# Side-chain swaps in a minibinder against a Sulfolobaceae DNA-binding protein

The target is a DNA-binding protein from Sulfolobaceae: MEVYEYVYTAGKNGEEFFKALKDKKILGGRCEKCGRVFVPPKMFCEYCFGLLKLEEIKGKPIIDSFTVIYYDNDGKKLETPITVGFISFEGVEGGILAYVEGVPEIGKEVEILEYNIPLRVKVK

The starting design is a 67-residue minibinder: QKKKIVLLEFVETENGIEVIVTESENNKEVFSVEEFLKGIPPLEFRAAFEIYKKRGGKPLPFLFVVD

The site spans several target surfaces. Binder strand 1 pairs with the backbone of target Glu5 and Val7. Binder helix 2 lies across a largely hydrophobic sheet face that includes target Ile69, Val84 and Phe86, and reaches the polar loop at target Tyr71, Asp72 and Asn73. Binder strand 4 meets target Phe17, Pro40, Leu97 and Ile117.

All structures and binding changes here are computed predictions, not measurements. Each design applies swaps to the baseline, the best binder up to that point. Residues belong to the binder unless marked as the target's.

## 1. Lys3Ile/Glu23Arg

Lys3Ile/Glu23Arg leaves predicted binding essentially where it was. Ile3 rests against target Tyr4 but lacks the backbone hydrogen bonds that Lys3 makes to target Glu5 and Val7, and Ile5 also loses its backbone pairing. Position 23 stays peripheral. The contacts do not explain why the lost pairing costs so little. The baseline is unchanged.

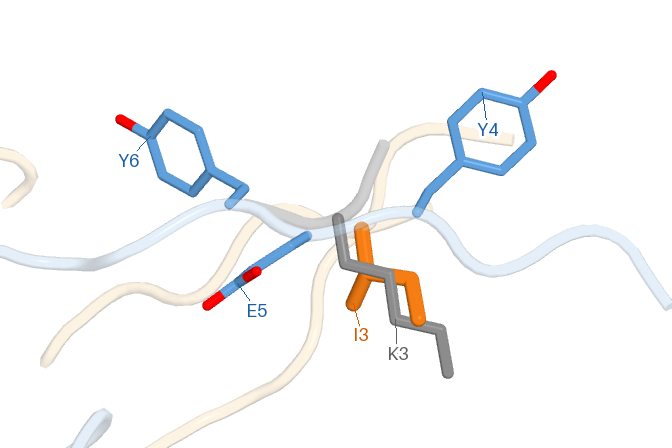
Lys3Ile is shown with the old side chain in gray, the new one in orange, and target Tyr4, Glu5 and Tyr6 in blue. Each close-up shows one of several predicted models, with close polar atoms joined by dashes; the text follows the consensus of the predictions, so the two can differ.

## 2. Ile5Leu/Glu25Arg

Introduced into the baseline, Ile5Leu/Glu25Arg impairs modelled binding. Ile5 sits among target Tyr6, Tyr8 and Phe18 and pairs with target Val7, whereas Leu5 only grazes other residues. Position 25 remains marginal. A side chain branched at its beta carbon may suit this strand better than leucine, although the swaps cannot be separated. Neither is kept.

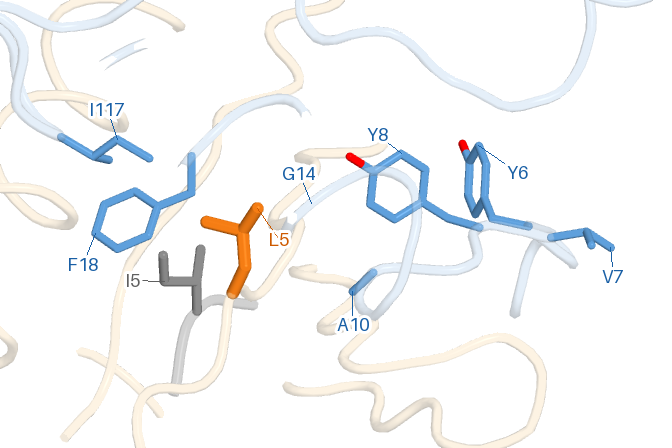
Ile5Leu is shown with target Tyr6, Val7, Tyr8 and Phe18.

## 3. Lys2Glu/Arg46Asn

For Lys2Glu/Arg46Asn, the computed verdict is weaker binding. Position 2 touches target Val7 with either charge. Arg46 hydrogen-bonds to target Asn73 and the backbone of target Tyr71 and Asp72, while the shorter Asn46 holds no stable contact. Lost reach to this loop is the likelier cause, and both swaps are dropped.

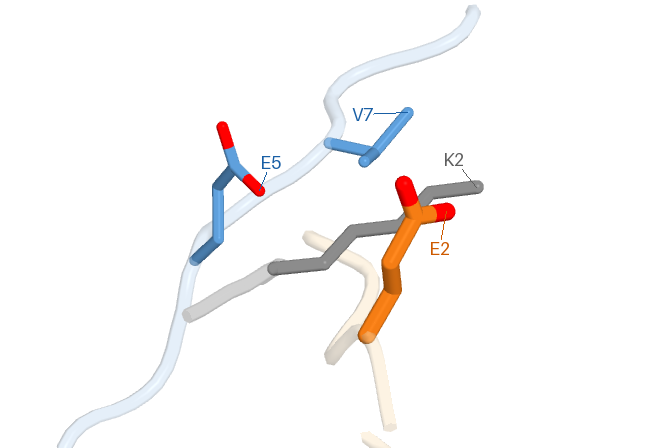
Lys2Glu is shown with target Glu5 and Val7, the old binder overlaid on the new pose.

## 4. Ile5Thr

Given Ile5Thr, binding is expected to be about the same. Threonine keeps the beta branch and the contact with target Phe18, but gives up target Tyr6, Val7 and Tyr8. A new hydrogen bond to target Thr9 may compensate, though contacts also shift elsewhere. The baseline retains Ile5.

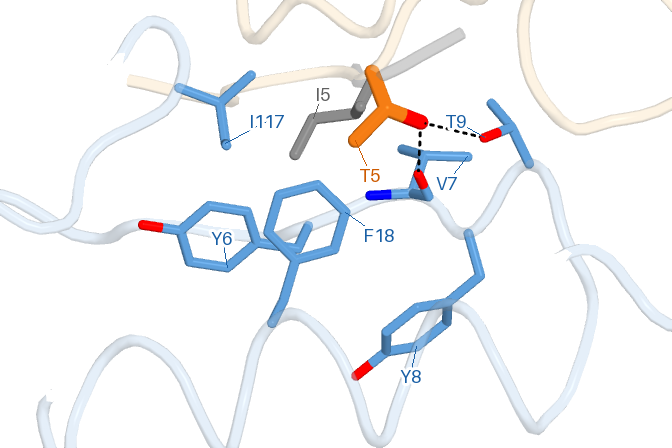
Ile5Thr is shown with target Tyr6, Tyr8, Thr9 and Phe18.

## 5. Glu44Arg/Ile51Gln

Glu44Arg/Ile51Gln pushes predicted binding sharply downward. In the baseline helix, Glu44 hydrogen-bonds to target Tyr99, and Ile51 nestles among target Phe66, Thr67, Val84, Gly85 and Phe86. The variant cannot be placed reliably, so its contacts are unknown. Reversing a charge or burying a polar amide could each be responsible. Both swaps are discarded.

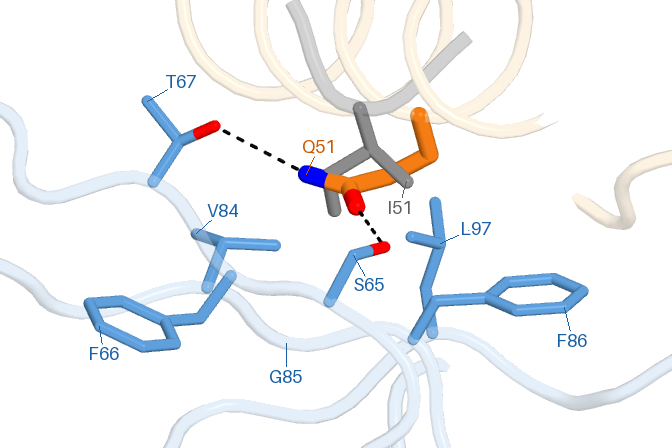
Ile51Gln is shown with target Phe66, Thr67, Val84 and Phe86.

## 6. Lys3Arg/Ile5Val

Swapped into the baseline, Lys3Arg/Ile5Val boosts predicted binding. Both positions keep their backbone pairing with the target strand. Arg3 still leans on target Tyr6, and the smaller Val5 retains target Phe18 while releasing target Tyr6 and Tyr8. Elsewhere, Glu25 gains contact with target Met43. These modest shifts single out neither swap, and the pair enters the baseline.

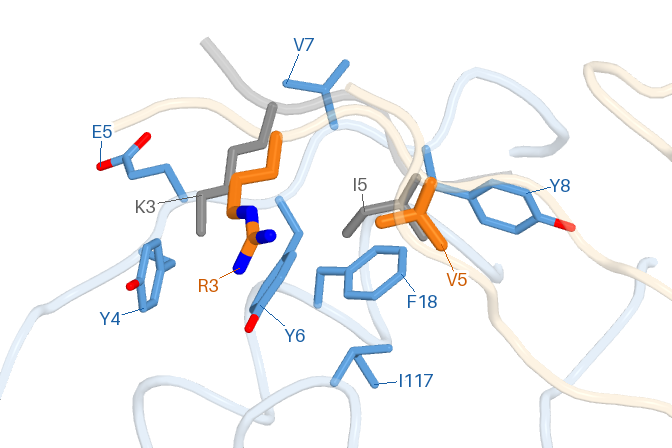
Lys3Arg and Ile5Val are shown with target Glu5, Tyr6, Val7 and Phe18.

## 7. Ser24Phe/Ala47Phe

Ser24Phe/Ala47Phe is computed to be strongly destabilizing for binding. Ser24 lies at the margin near target Thr9, whereas Ala47 fits against target Ile69 and Val84. No dependable arrangement emerges for the variant. A phenyl ring plausibly cannot fit where the alanine methyl meets the sheet, although Phe24 may contribute. The baseline stands.

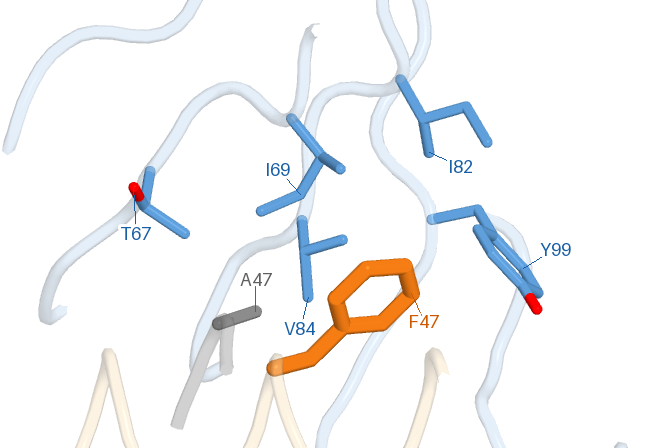
Ala47Phe is shown with target Thr67, Ile69, Ile82 and Val84.

## 8. Gln1Trp/Glu25Ser

With Gln1Trp/Glu25Ser, diminished binding is expected. Trp1 lies against target Tyr4 just as glutamine does, so the large ring finds no new partner. Ser25 loses target Met43 and only brushes target Thr9, which may account for part of the decline. Neither swap is retained.

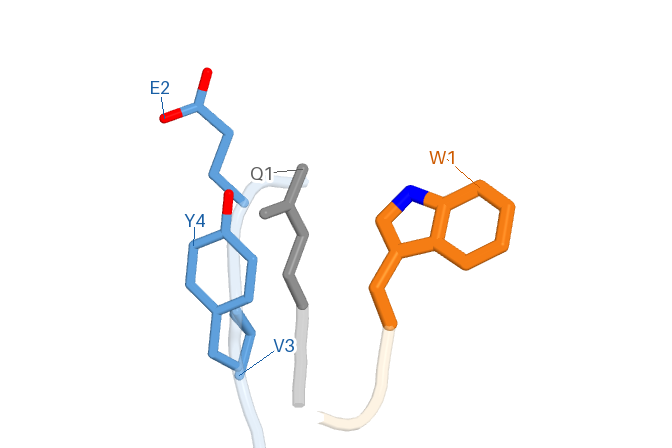
Gln1Trp is shown with target Glu2, Val3 and Tyr4.

## 9. Lys4Met/Leu60Trp

Lys4Met/Leu60Trp moves modelled binding downward. On strand 4, Trp60 keeps leucine's contact with target Phe86, spreads onto target Phe38, Val39, Pro40, Glu93 and Gly94, and hydrogen-bonds to the target Val39 backbone. However, Met4 has no lasting contact, Glu9 loses its salt bridge to target Lys42, and Arg55 leaves target Ser65. The bulky ring may gain surface at the expense of other interactions. The pair is dropped.

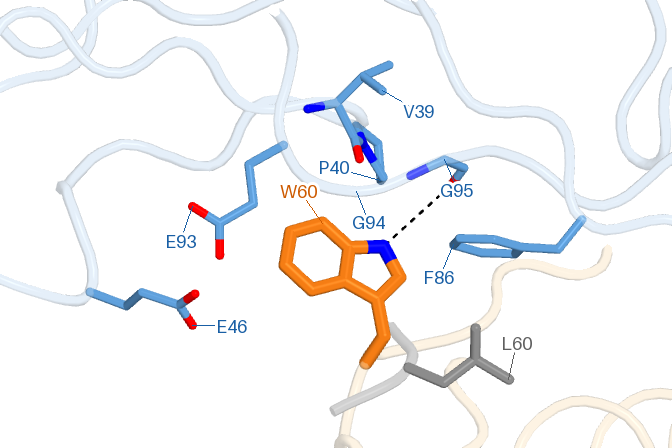
Leu60Trp is shown with target Val39, Pro40, Phe86 and Glu93.

## 10. Glu9Trp

Placed in the baseline, Glu9Trp impairs predicted binding. Glu9, on strand 1, forms a salt bridge with target Lys42 while lying near the like-charged target Glu46. Tryptophan removes that repulsion but offers the lysine only packing. The charge pair appears to be worth more, and Glu9 stays.

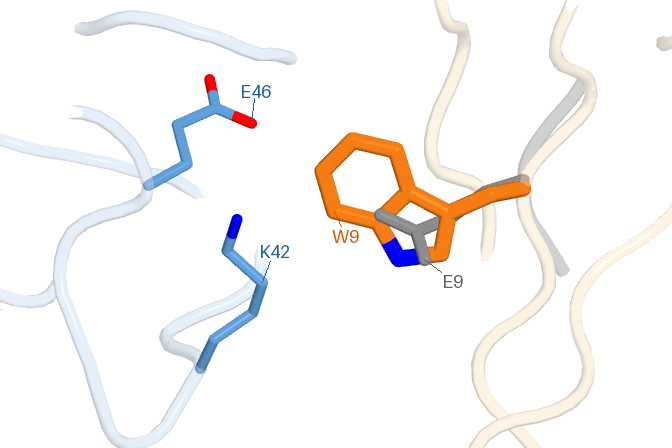
Glu9Trp is shown with target Lys42 and Glu46.

## 11. Gln1Lys/Glu25Tyr

The prediction for Gln1Lys/Glu25Tyr is a less stable complex. Lys1 largely withdraws from target Tyr4, Tyr25 trades target Met43 for target Phe44, and Lys2 gains contact with target Glu5. Either loss could matter, but the contacts do not settle the cause. Both swaps are set aside.

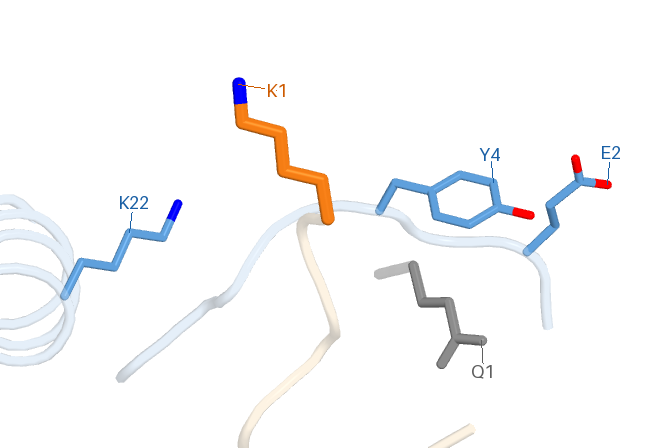
Gln1Lys is shown with target Glu2, Tyr4 and Lys22.

## 12. Glu44Leu/Arg46Asn

Given Glu44Leu/Arg46Asn, weaker binding is expected. Leu44 finds hydrophobic partners in target Val84, Leu97 and Pro118, but its side chain cannot hydrogen-bond to target Tyr99. Asn46 again fails to hold the target loop. The added packing apparently does not repay the lost polar bonds, and the baseline is unchanged.

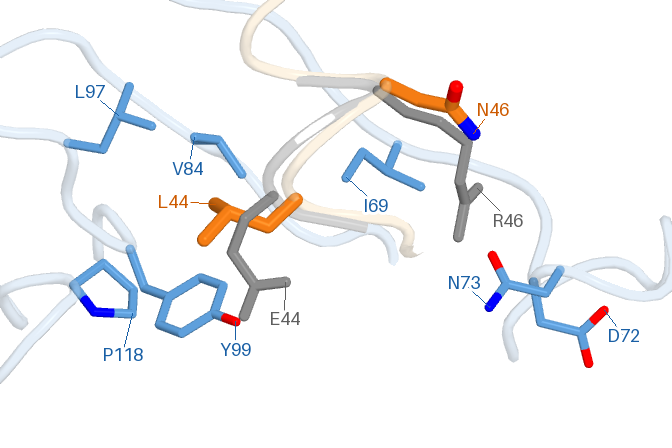
Glu44Leu and Arg46Asn are shown with target Asp72, Asn73, Val84, Leu97 and Tyr99.

## 13. Val5Ile/Glu23Phe

Val5Ile/Glu23Phe lowers predicted binding. The restored Ile5 touches target Phe18 without pairing to target Val7, and Phe23 loses the backbone hydrogen bond that Glu23 makes to target Thr9. Leu43 and Glu44 also lose packing. The scattered losses suggest a shift in how the binder sits, attributable to neither swap alone. Neither is kept.

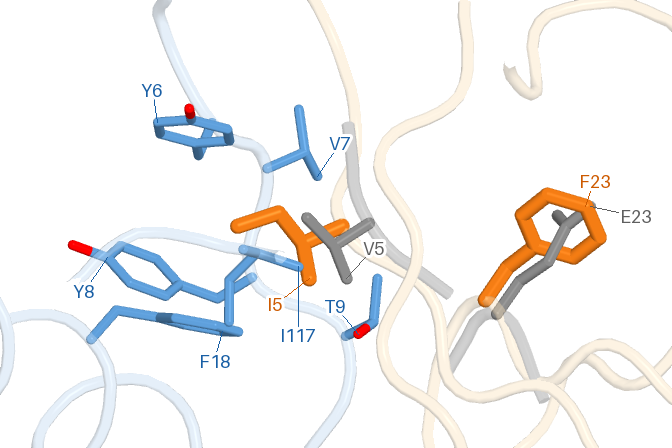
Val5Ile and Glu23Phe are shown with target Val7, Thr9 and Phe18.

## 14. Lys4Arg/Arg46Asn

Applied to the baseline, Lys4Arg/Arg46Asn weakens modelled binding. Position 4 only skims target Val7 with either residue. Here Asn46 does hydrogen-bond to target Asn73, but it misses the backbone of target Tyr71 and Asp72. Those bonds probably need arginine's length and multiple donors. The pair is not adopted.

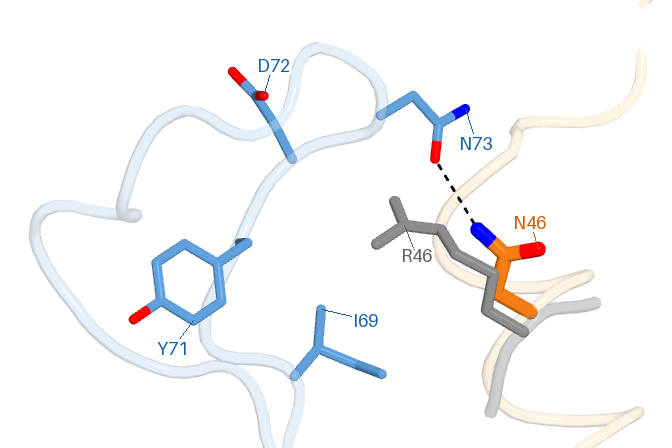
Arg46Asn is shown with target Ile69, Tyr71, Asp72 and Asn73.

## 15. Ala47Gly/Leu63Met

Ala47Gly/Leu63Met is predicted to destabilize binding. Without its methyl group, position 47 scarcely reaches target Ile69 and Val84, and glycine also tends to weaken helices. Met63 keeps target Phe17, Pro40 and Ile117 and adds target Tyr8 and Phe18. Glycine is therefore the more likely liability, but both swaps are dropped.

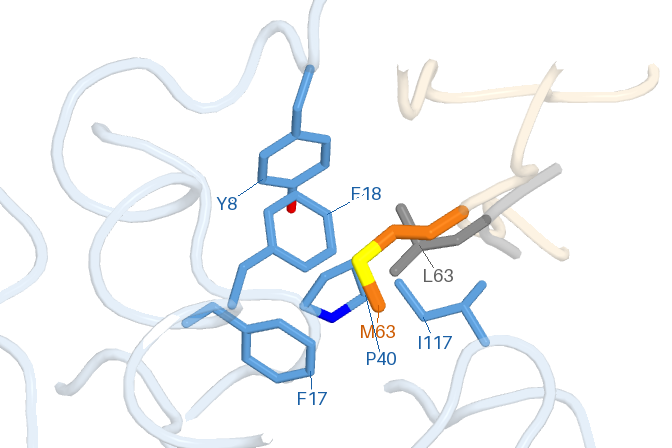
Leu63Met is shown with target Tyr8, Phe17, Phe18, Pro40 and Ile117.

## 16. Pro42Lys

Given Pro42Lys, improved binding is expected. This loop position, just before helix 2, has only glancing contact with target Asn73 in either form. Elsewhere, Leu43 gains target Asp72 and Leu7 gains target Tyr8, while Ile51 loses target Phe86. Replacing the rigid proline may let the helix settle differently, but no direct contact explains the gain. Lys42 joins the baseline.

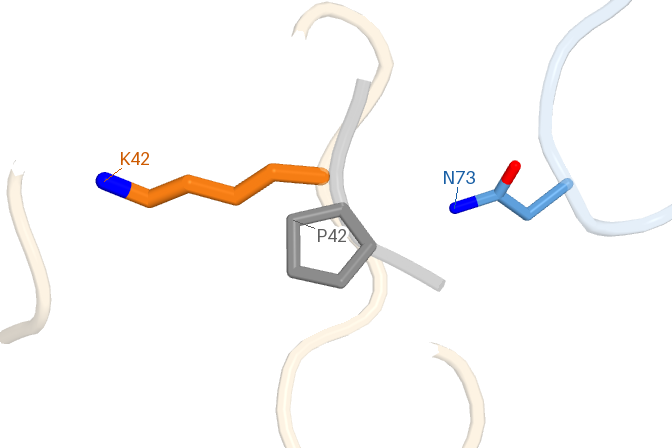
Pro42Lys is shown with target Asn73.

## 17. Glu44Leu

Glu44Leu alone pushes computed binding downward. In this baseline, Glu44 lies only loosely against target Leu97, Tyr99 and Pro118, whereas leucine settles onto target Val84 and Pro118. The closer packing does not explain the decline. A polar group able to reach the target Tyr99 hydroxyl may be preferable, and Glu44 stays.

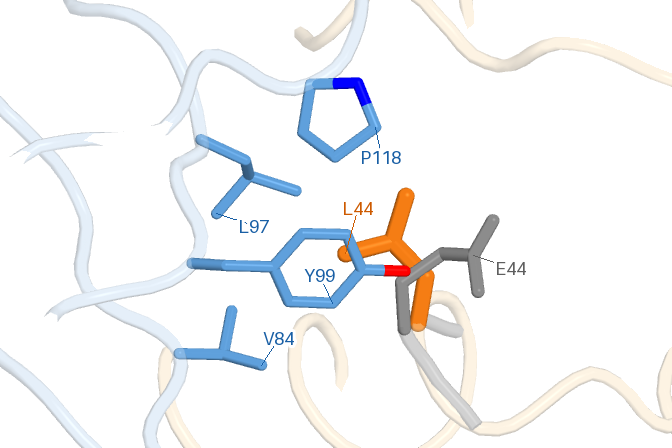
Glu44Leu is shown with target Val84, Leu97, Tyr99 and Pro118.

## 18. Lys4Arg/Pro61Thr

Swapped into the baseline, Lys4Arg/Pro61Thr strengthens predicted binding. Arg4 remains on the fringe of target Val7, Thr61 merely grazes target Lys42, Phe86 and Gly95, and Leu43 loses target Ile69. The contacts offer no clear explanation. Threonine restores a backbone NH and generally suits a strand better than proline, but its effect is not isolated. Both swaps are carried forward.

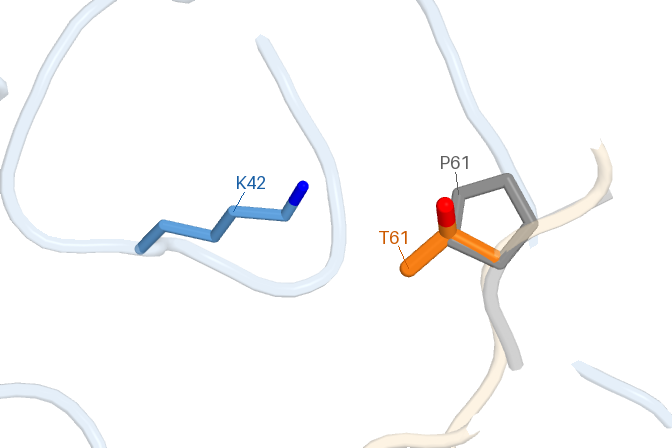
Pro61Thr is shown with target Lys42.

## 19. Gln1Arg

For Gln1Arg, the computed verdict on binding is roughly neutral. Arg1 preserves the contact with target Tyr4 and the backbone pairing with target Glu5, and adds a salt bridge to target Glu2. A charge pair at a chain end, probably mobile and solvated, may contribute little. Gln1 is retained.

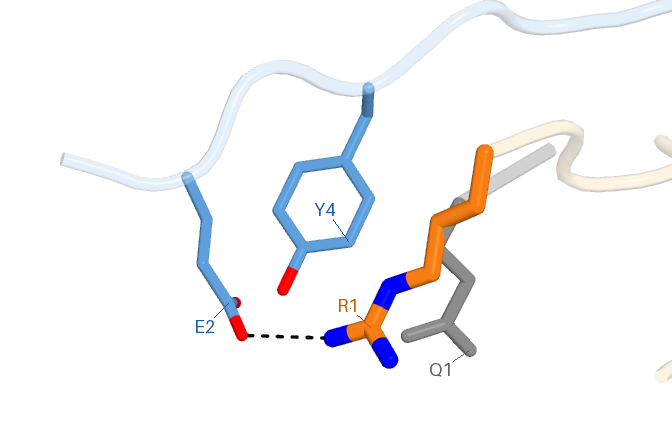
Gln1Arg is shown with target Glu2 and Tyr4.

## What the target wants from a binder

The best binder is design 18: QKRRVVLLEFVETENGIEVIVTESENNKEVFSVEEFLKGIPKLEFRAAFEIYKKRGGKPLTFLFVVD

It carries Lys3Arg/Lys4Arg/Ile5Val/Pro42Lys/Pro61Thr and is predicted to bind far better than the starting design, with a confidently modelled interface.

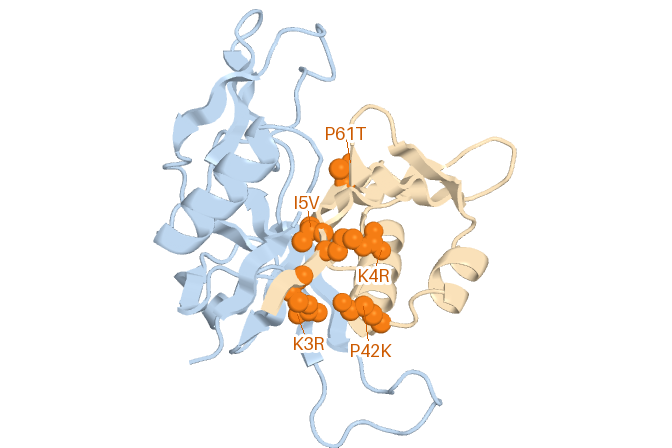
The final complex is shown with the target in pale blue, the binder in pale orange and the changed side chains as orange spheres.

Along strand 1, the predictions favor backbone pairing with target Glu5 and Val7, with Arg3 and Val5 the best combination tried. A beta-branched residue at position 5 consistently reaches target Phe18. At position 9, glutamate is preferred to tryptophan, although its salt bridge is absent from the final model.

On helix 2, they favor a small Ala47 and a hydrophobic Ile51 against the target sheet, surrounded by polar anchors. Glu44 bonds to target Tyr99, the long Arg46 to target Tyr71 and Asn73, Lys54 to target Phe66 and Thr67, and Arg55 to target Asp64. On strand 4, the nonpolar Leu60, Phe62, Leu63 and Val65 cover target Phe86, Leu97, Phe17 and Ile117. The evidence for positions 46, 47, 51, 60 and 63 comes from paired swaps, and positions 54, 55, 62 and 65 are untested.

The predictions disfavor shortening Arg46, resizing Ala47, making Ile51 polar, or trading Glu9 or Glu44 for hydrophobic bulk. Additional contacts alone do not ensure a predicted gain. The favored designs instead preserve the central contacts while making conservative strand swaps and replacing prolines at the edge of the interface.